# Substitutions in an antibody Fv designed against a Chloroflexota transcriptional regulator

The target was a transcriptional regulator from a Chloroflexota bacterium, possibly a single domain of it.

Target (residues unprefixed): MRRPAYNRTDFDHFARVLIGRWEFAVELQARWESFDGEQHAVLTEDWPVNNDIHQNLADYVAGHELTEDQEAQWSKLNKLVAEHTEALRKMGYRVRIPKVGKERAVA

Starting Fv (heavy chain H:, light chain L:, each numbered sequentially): VH: EVQLQQSGPELVKPGASVKMSCKASGYTFTNYTIHWVKQKPGQGLEWIGYIVPLNGNTKYNEKFKGKATLTSDKSSSTAYMELSSLTSEDSAVYYCARGRFMDYWGQGTLVTVSA VL: DIVMTQSPATLSVTPGDRVSLSCRASQSISYDLHWYRQKSHESPRLLIKYAKLLDSGIPSRFSGSGSGSDFTLSINSVEPEDVGVYYCQNFKSLPLTFGSGTKLEIK

Co-folded model of the target and the binder:
Amino acid sequence: MRRPAYNRTDFDHFARVLIGRWEFAVELQARWESFDGEQHAVLTEDWPVNNDIHQNLADYVAGHELTEDQEAQWSKLNKLVAEHTEALRKMGYRVRIPKVGKERAVA
Amino acid sequence: EVQLQQSGPELVKPGASVKMSCKASGYTFTNYTIHWVKQKPGQGLEWIGYIVPLNGNTKYNEKFKGKATLTSDKSSSTAYMELSSLTSEDSAVYYCARGRFMDYWGQGTLVTVSA
Amino acid sequence: DIVMTQSPATLSVTPGDRVSLSCRASQSISYDLHWYRQKSHESPRLLIKYAKLLDSGIPSRFSGSGSGSDFTLSINSVEPEDVGVYYCQNFKSLPLTFGSGTKLEIK
């Protein structure tokens, strides 16, 4: 995969998108009994893209000093991922964690 | 391998209806939407609508409401589109495509409306 | 409906050239734009998602840039297999809409 160069606006946008996708997935998991087929299709269709976005955000973190707001978004995302990855994998979603986490991105 | 195999070409008369199929394989059919796209000869692409196979819900481009009807059959992993009240303007290749990213496309079904 | 305007309509190039294809949306669509290529007598193929993310198996000579209403697909060294019609597609809102296409051909 070619590594796109995210700028500050790209990071801010895609961090918000990815956090929202994780929050949506967590909510769907909690409401499985009220399952909506369209919502499940959306999550399934998104997950390969979510993995790519996550990697691009990690690459940005490795190469930039984050603003206070960016640090908060990155921290929130990492918390969601840490808490819920195993549950989503059990639901059949192919979650891939980038090698560059907050701790490893201390460039 | 993900494949969408569409039904063969149709030669039909004005005023008739035609129903074409799109058989999915290589993935869990009910996990993805199926989109339909029209392409007139030598022209660009026009989005018709989508169906959610898991629950049968549909969305249509307003231009195609009343013209196109989307259905699916989970047991055969097949999506269908019916075009009604055909005119020469309906002569085109019709594609099915998987999901909102349209990452896999069928080979297309040619519909020719001829007096 | 969001109108997608592509230019140029036709681009004739020599193998090895760097090329850029323009796509403009009639209103901001943020990053919600996809690119497809359709070779002669074939169905379209997804190239780029969300303006910048290469789909799996797409060569790294392809790249996407832009956000908002102005987008570019670039090929940094055109190969003969790259001939075809390139379409951009609004993904922001329904109805989904495609540009009219840019035909890339070899001199």

All structures and outcomes described here were predicted by a model, and none was measured experimentally.

## 1. H:T33S

H:T33S in CDR-H1 was predicted to diminish binding sharply, so the parent sequence was kept. The threonine had hydrogen-bonded to target E45 through both backbone and side chain, whereas the mutant could not be placed reliably. Serine retains the hydroxyl, suggesting that threonine's methyl group helped to orient it.

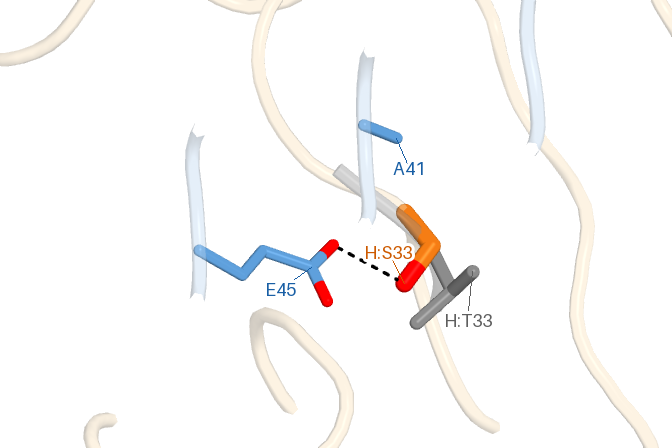
H:T33S near target A41 and E45, with the old side chain gray, the new one orange and target residues blue. Here and below, any dashes link polar atoms that lie close in one sampled model; the description keeps to bonds found in a majority of the models.

## 2. L:Y31W

Predicted affinity fell steeply with L:Y31W in CDR-L1, which was discarded. The tyrosine had hydrogen-bonded to D10 and rested against D10, H13 and F14 on a target helix. No dependable binding mode emerged for tryptophan, which is bulkier and lacks the hydroxyl.

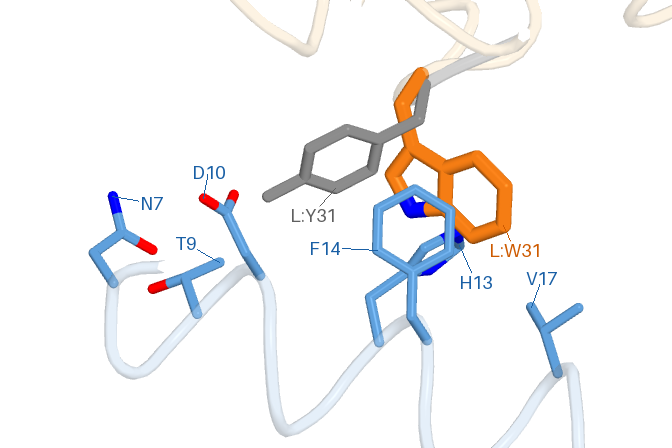
L:Y31W, laid onto the parent pose, near D10, H13 and F14.

## 3. H:N31L and H:Y50L

Together, H:N31L and H:Y50L were predicted to destabilize the complex greatly, and neither was kept. H:N31 in CDR-H1 had hydrogen-bonded to H40, while H:Y50 in CDR-H2 lay against E38 and hydrogen-bonded to it. Leucine side chains can form neither bond, but the mutant's placement was uncertain and the two effects could not be separated.

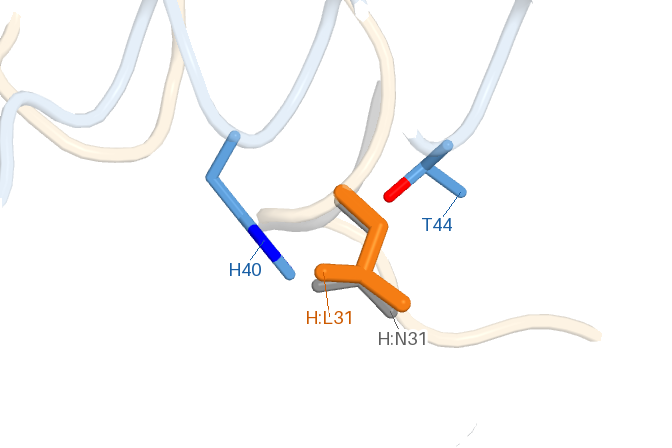
H:N31L, laid onto the parent pose, near H40 and T44.

## 4. H:R100S

The CDR-H3 mutant H:R100S was predicted to bind far worse and was dropped. Despite the nearby positive charge of R21, the arginine had formed a salt bridge with D46, leaned on E45 and made a backbone hydrogen bond to it. Short, neutral serine cannot supply that salt bridge, which may explain why no reliable complex was modelled.

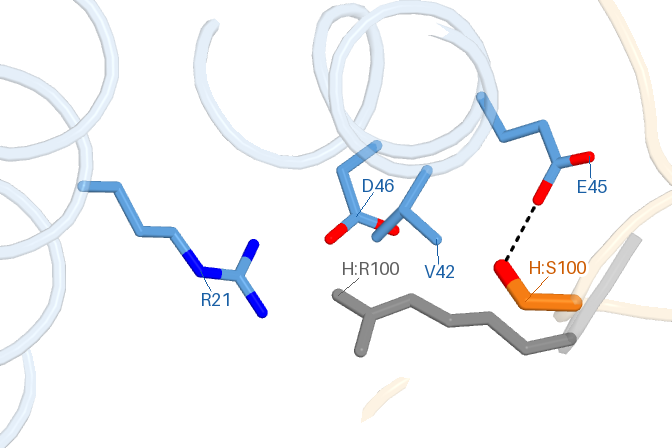
H:R100S near R21, E45 and D46.

## 5. H:V52K and L:Y31T

Combining H:V52K with L:Y31T greatly lowered predicted affinity, and the parent sequence stood. H:V52 in CDR-H2 had sat against E38, and L:Y31 against D10, H13 and F14. Lysine might in principle pair with E38, while threonine is probably too short to replace the ring. The mutant's orientation was unresolved, and neither substitution could be blamed alone.

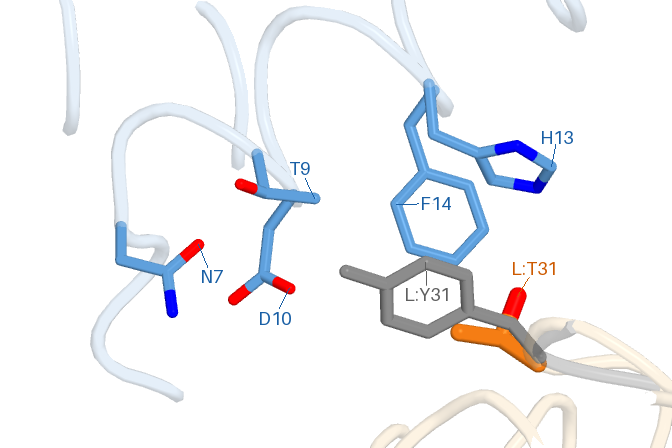
L:Y31T, laid onto the parent pose, near D10, H13 and F14.

## 6. L:Y50F

L:Y50F in CDR-L2 was predicted to diminish binding severely and was not retained. The tyrosine had contacted V49, but the mutant gave no trustworthy arrangement. Phenylalanine should be able to make the same nonpolar contact, so the contacts did not explain the loss.

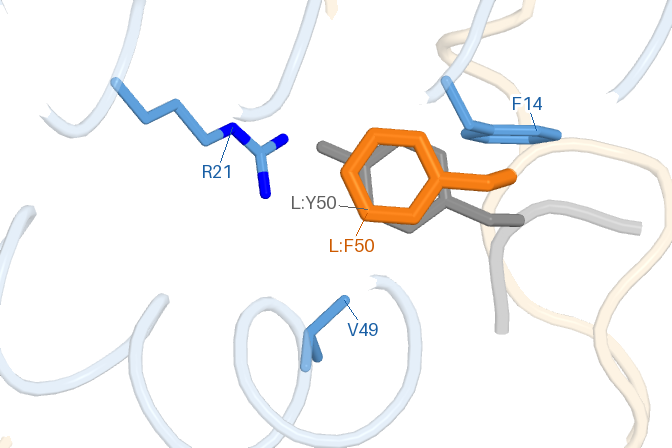
L:Y50F near F14, R21 and V49.

## 7. H:N31D

Predicted affinity was essentially unchanged by H:N31D, and the parent sequence was kept. Aspartate preserved the hydrogen bond to H40 and added contact with T44, while L:L53 lost contact with D52. A small hydrogen-bond acceptor appeared sufficient here, charged or not.

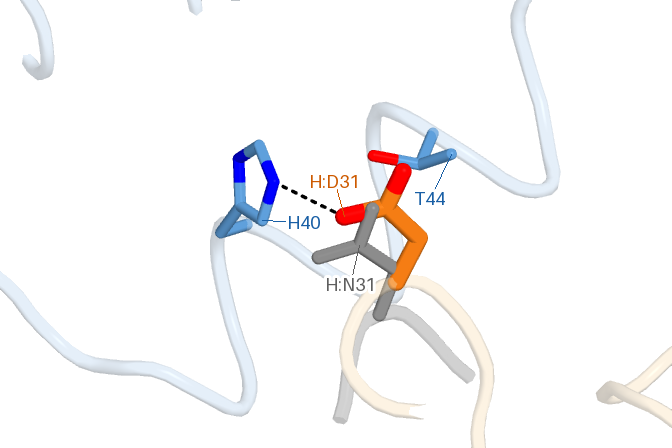
H:N31D near H40 and T44.

## 8. L:Y50N

With L:Y50N, the Fv was predicted to bind much worse, and the substitution was discarded. The mutant could not be positioned with confidence. Small, polar asparagine is plausibly a poor replacement for a ring lying against V49, although lost bulk would not account for the phenylalanine result.

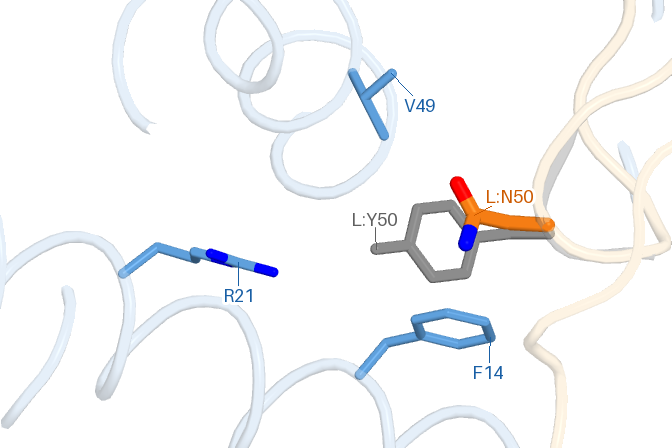
L:Y50N, laid onto the parent pose, near F14, R21 and V49.

## 9. H:N31I and H:T33R

The pair H:N31I and H:T33R was predicted to destabilize the complex markedly and was set aside. The original residues had hydrogen-bonded to H40 and E45, respectively, and no credible geometry was found for the mutant. Isoleucine lacks a polar group, and arginine may be too long despite complementing the charge of E45. Their separate effects remained unknown.

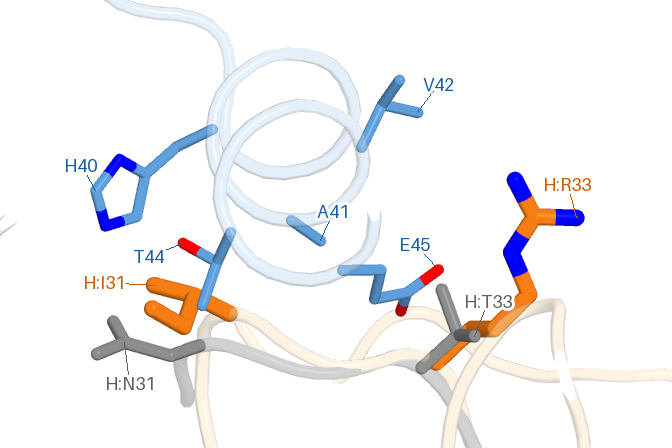
H:N31I and H:T33R, laid onto the parent pose, near H40, T44 and E45.

## 10. H:T33S and H:N55G

Predicted affinity dropped sharply when H:T33S was combined with H:N55G, and neither was adopted. H:T33 had bonded to E45, whereas H:N55 in CDR-H2 only grazed D36, G37 and E38. The mutant had no well-defined placement. Since H:T33S alone had caused a large predicted loss, this revealed little about glycine.

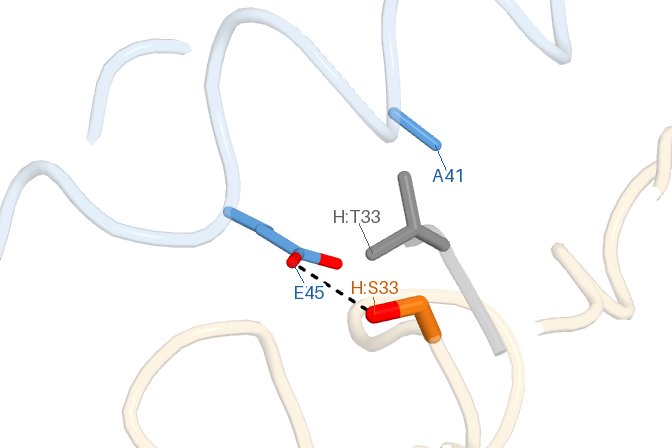
H:T33S near A41 and E45.

## 11. L:S30R

L:S30R in CDR-L1 was predicted to weaken binding greatly and was dropped. Serine had made only marginal contact with H13, too little to explain the loss or the mutant's uncertain placement. A long, charged side chain may have crowded the neighboring L:Y31.

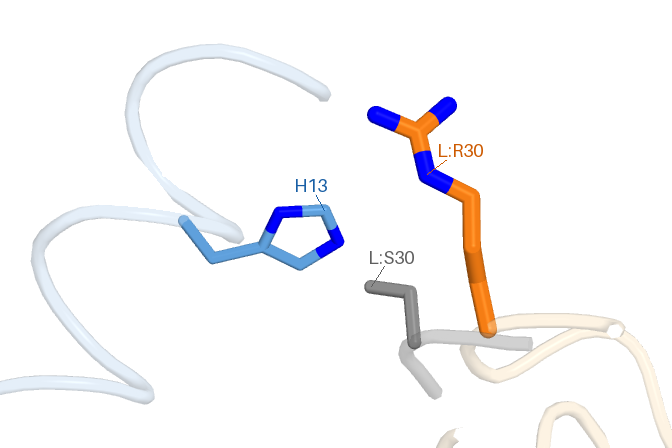
L:S30R near H13.

## 12. H:N55Y

The H:N55Y mutant was predicted to bind far worse, leaving the parent sequence in place. Asparagine had only brushed D36, G37 and E38, where a target loop enters a helix. No reliable complex was obtained with tyrosine, possibly because this edge accommodates a large, less polar group poorly.

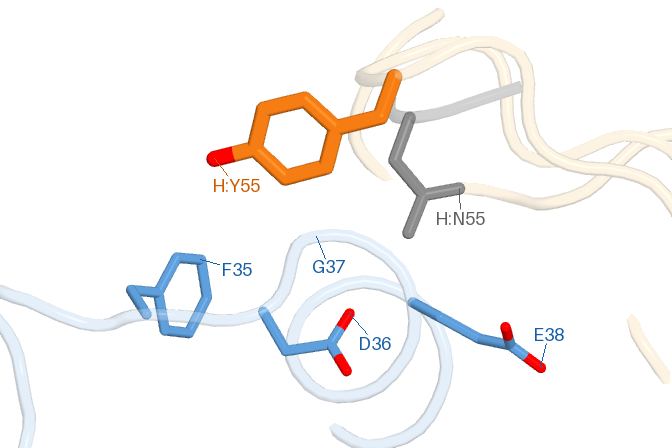
H:N55Y near F35, D36, G37 and E38.

## 13. H:P53T and H:F101Y

Together, H:P53T and H:F101Y were predicted to boost binding, and this mutant became the parent sequence. Position H:53 in CDR-H2 made no persistent target contact before or after. In CDR-H3, H:Y101 kept phenylalanine's contacts with E45 and V49, added contact with D46, and hydrogen-bonded to R21 and D46. Elsewhere, L:K52 settled against D10 and L:L53 lost contact with D52.

A hydroxyl can both donate and accept hydrogen bonds, which suits an adjacent acid and base. It offered a plausible explanation, although this mutant did not separate the substitutions.

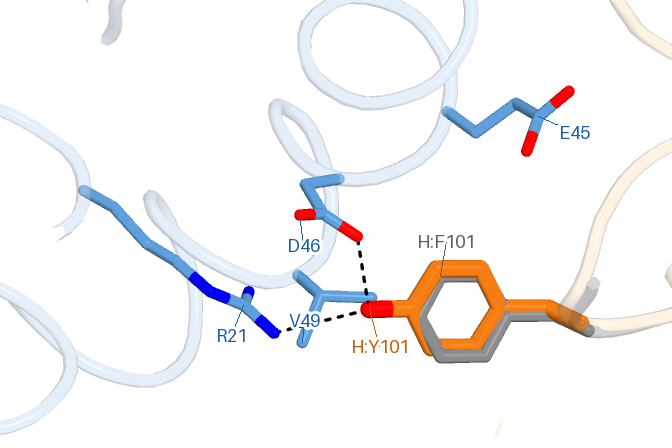
H:F101Y near R21, E45, D46 and V49.

## 14. H:R100F

Against the new parent sequence, H:R100F produced a large fall in predicted affinity and was discarded. Phenylalanine cannot reproduce arginine's salt bridge with D46, and the binding mode became uncertain. Together with the serine result, this suggested that the acidic E45 and D46 called for positive charge rather than bulk alone.

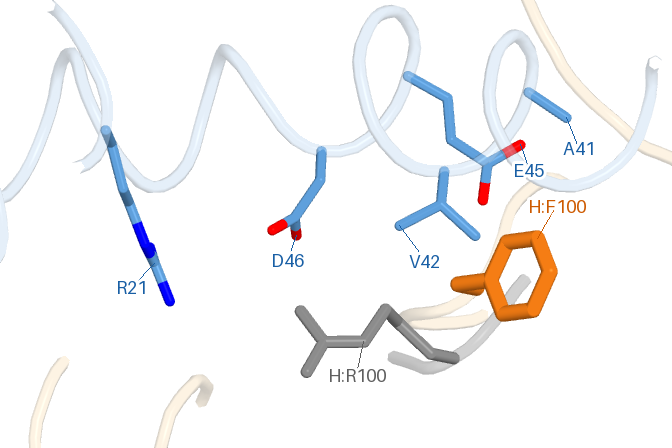
H:R100F near R21, E45 and D46.

## 15. H:N55I

H:N55I was predicted to destabilize the complex substantially and was not kept. Isoleucine pressed against G37, where asparagine had made only glancing contact, but H:L54 lost contact with F35 and L:Y31 no longer lay against D10. The local gain may have come at the cost of fit elsewhere.

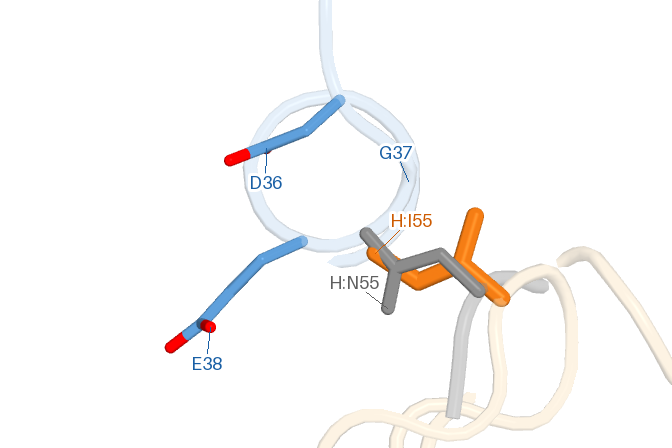
H:N55I near D36, G37 and E38.

## 16. H:Y101R

Predicted binding was far weaker with H:Y101R, so tyrosine remained. It had covered E45, D46 and V49 and hydrogen-bonded to R21 and D46, while the mutant could not be placed dependably. Arginine removed the ring and probably added unfavorable positive charge near R21 and H:R100.

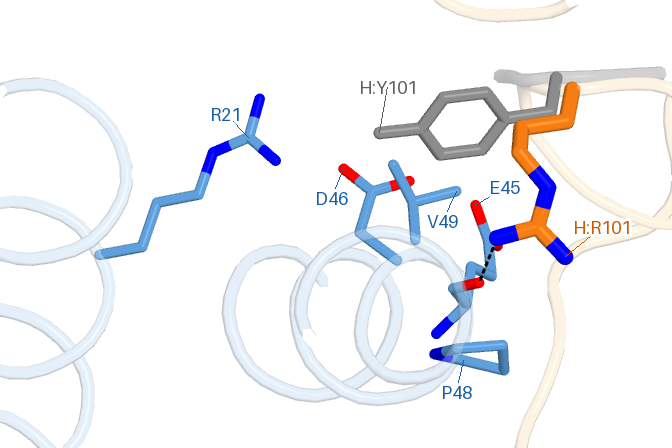
H:Y101R near R21, E45, D46 and V49.

## 17. L:Y50M

L:Y50M was predicted to stabilize the complex and was carried into the parent sequence. In the preceding parent, L:Y50 had contacted F14, R21 and V49 and hydrogen-bonded to R21. Methionine retained only the F14 contact, and H:R100 no longer leaned on E45.

These losses did not explain the gain. Flexible, nonpolar methionine may fit beside F14 better than rigid phenylalanine or polar asparagine, although those were tested in an earlier parent.

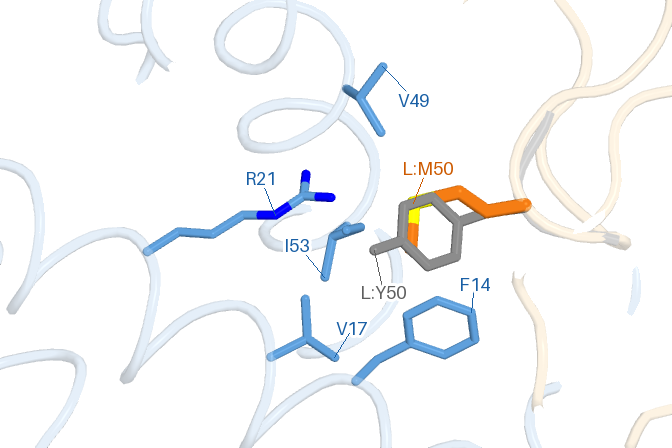
L:Y50M near F14, R21 and V49.

## 18. H:Y101F

The reversion H:Y101F was predicted to diminish binding sharply and was not adopted. Phenylalanine still contacted E45 and V49 but lost the hydrogen bonds to R21 and D46, along with its fit against D46. Because only the hydroxyl was removed, this supported H:F101Y as a contributor to the gain in mutant 13.

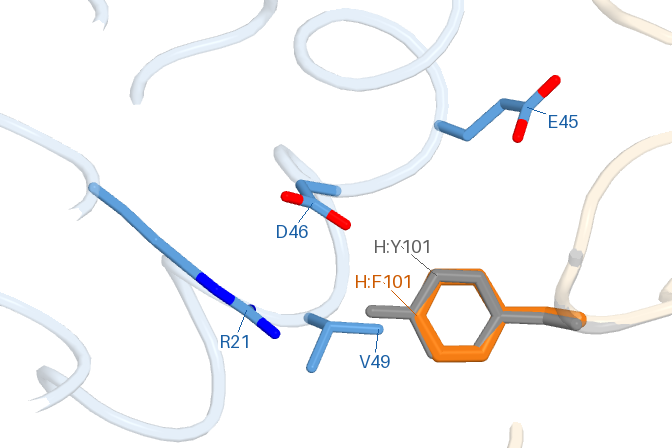
H:Y101F near R21, E45, D46 and V49.

## Resulting design

Mutant 17, carrying H:P53T, H:F101Y and L:Y50M, was the best overall. It was predicted to bind far better than the starting Fv, and its interface was modelled with confidence.

Sequence: VH: EVQLQQSGPELVKPGASVKMSCKASGYTFTNYTIHWVKQKPGQGLEWIGYIVTLNGNTKYNEKFKGKATLTSDKSSSTAYMELSSLTSEDSAVYYCARGRYMDYWGQGTLVTVSA VL: DIVMTQSPATLSVTPGDRVSLSCRASQSISYDLHWYRQKSHESPRLLIKMAKLLDSGIPSRFSGSGSGSDFTLSINSVEPEDVGVYYCQNFKSLPLTFGSGTKLEIK

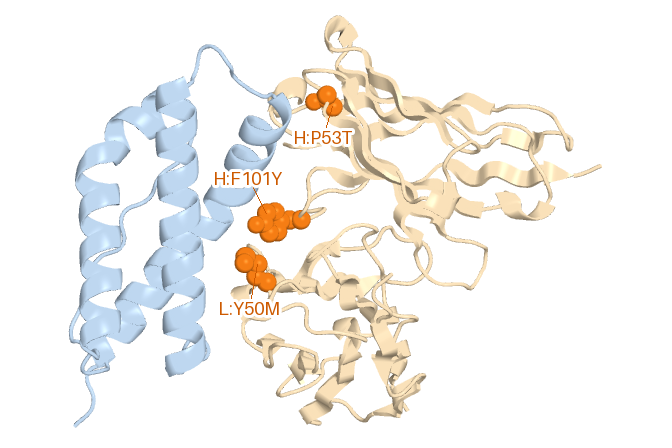
The final complex, with the target pale blue, the binder pale orange and side chains differing from the start shown as orange spheres.

## What the predictions favored

At the target's E45, D46, V49 and R21, the predictions favored threonine at H:33 to hydrogen-bond with E45, arginine at H:100 to pair with D46, and tyrosine at H:101 to cover V49 while bridging R21 and D46. Around D10, H13 and F14, they favored tyrosine at L:31 and flexible, nonpolar methionine at L:50.

H:31 accepted either asparagine or aspartate opposite H40. H:Y50 and H:V52 met E38 but were changed only in pairs, and the role of H:T53 remained unresolved. The modelled salt bridges from L:K52 to D10 and from L:K49 to D52 went untested.

The predictions argued against bulky replacements at the peripheral L:S30 and H:N55, removal of the H:R100 charge, and arginine at H:101. Even conservative substitutions were costly in the model: serine at H:33, tryptophan at L:31, and phenylalanine at L:50 or H:101.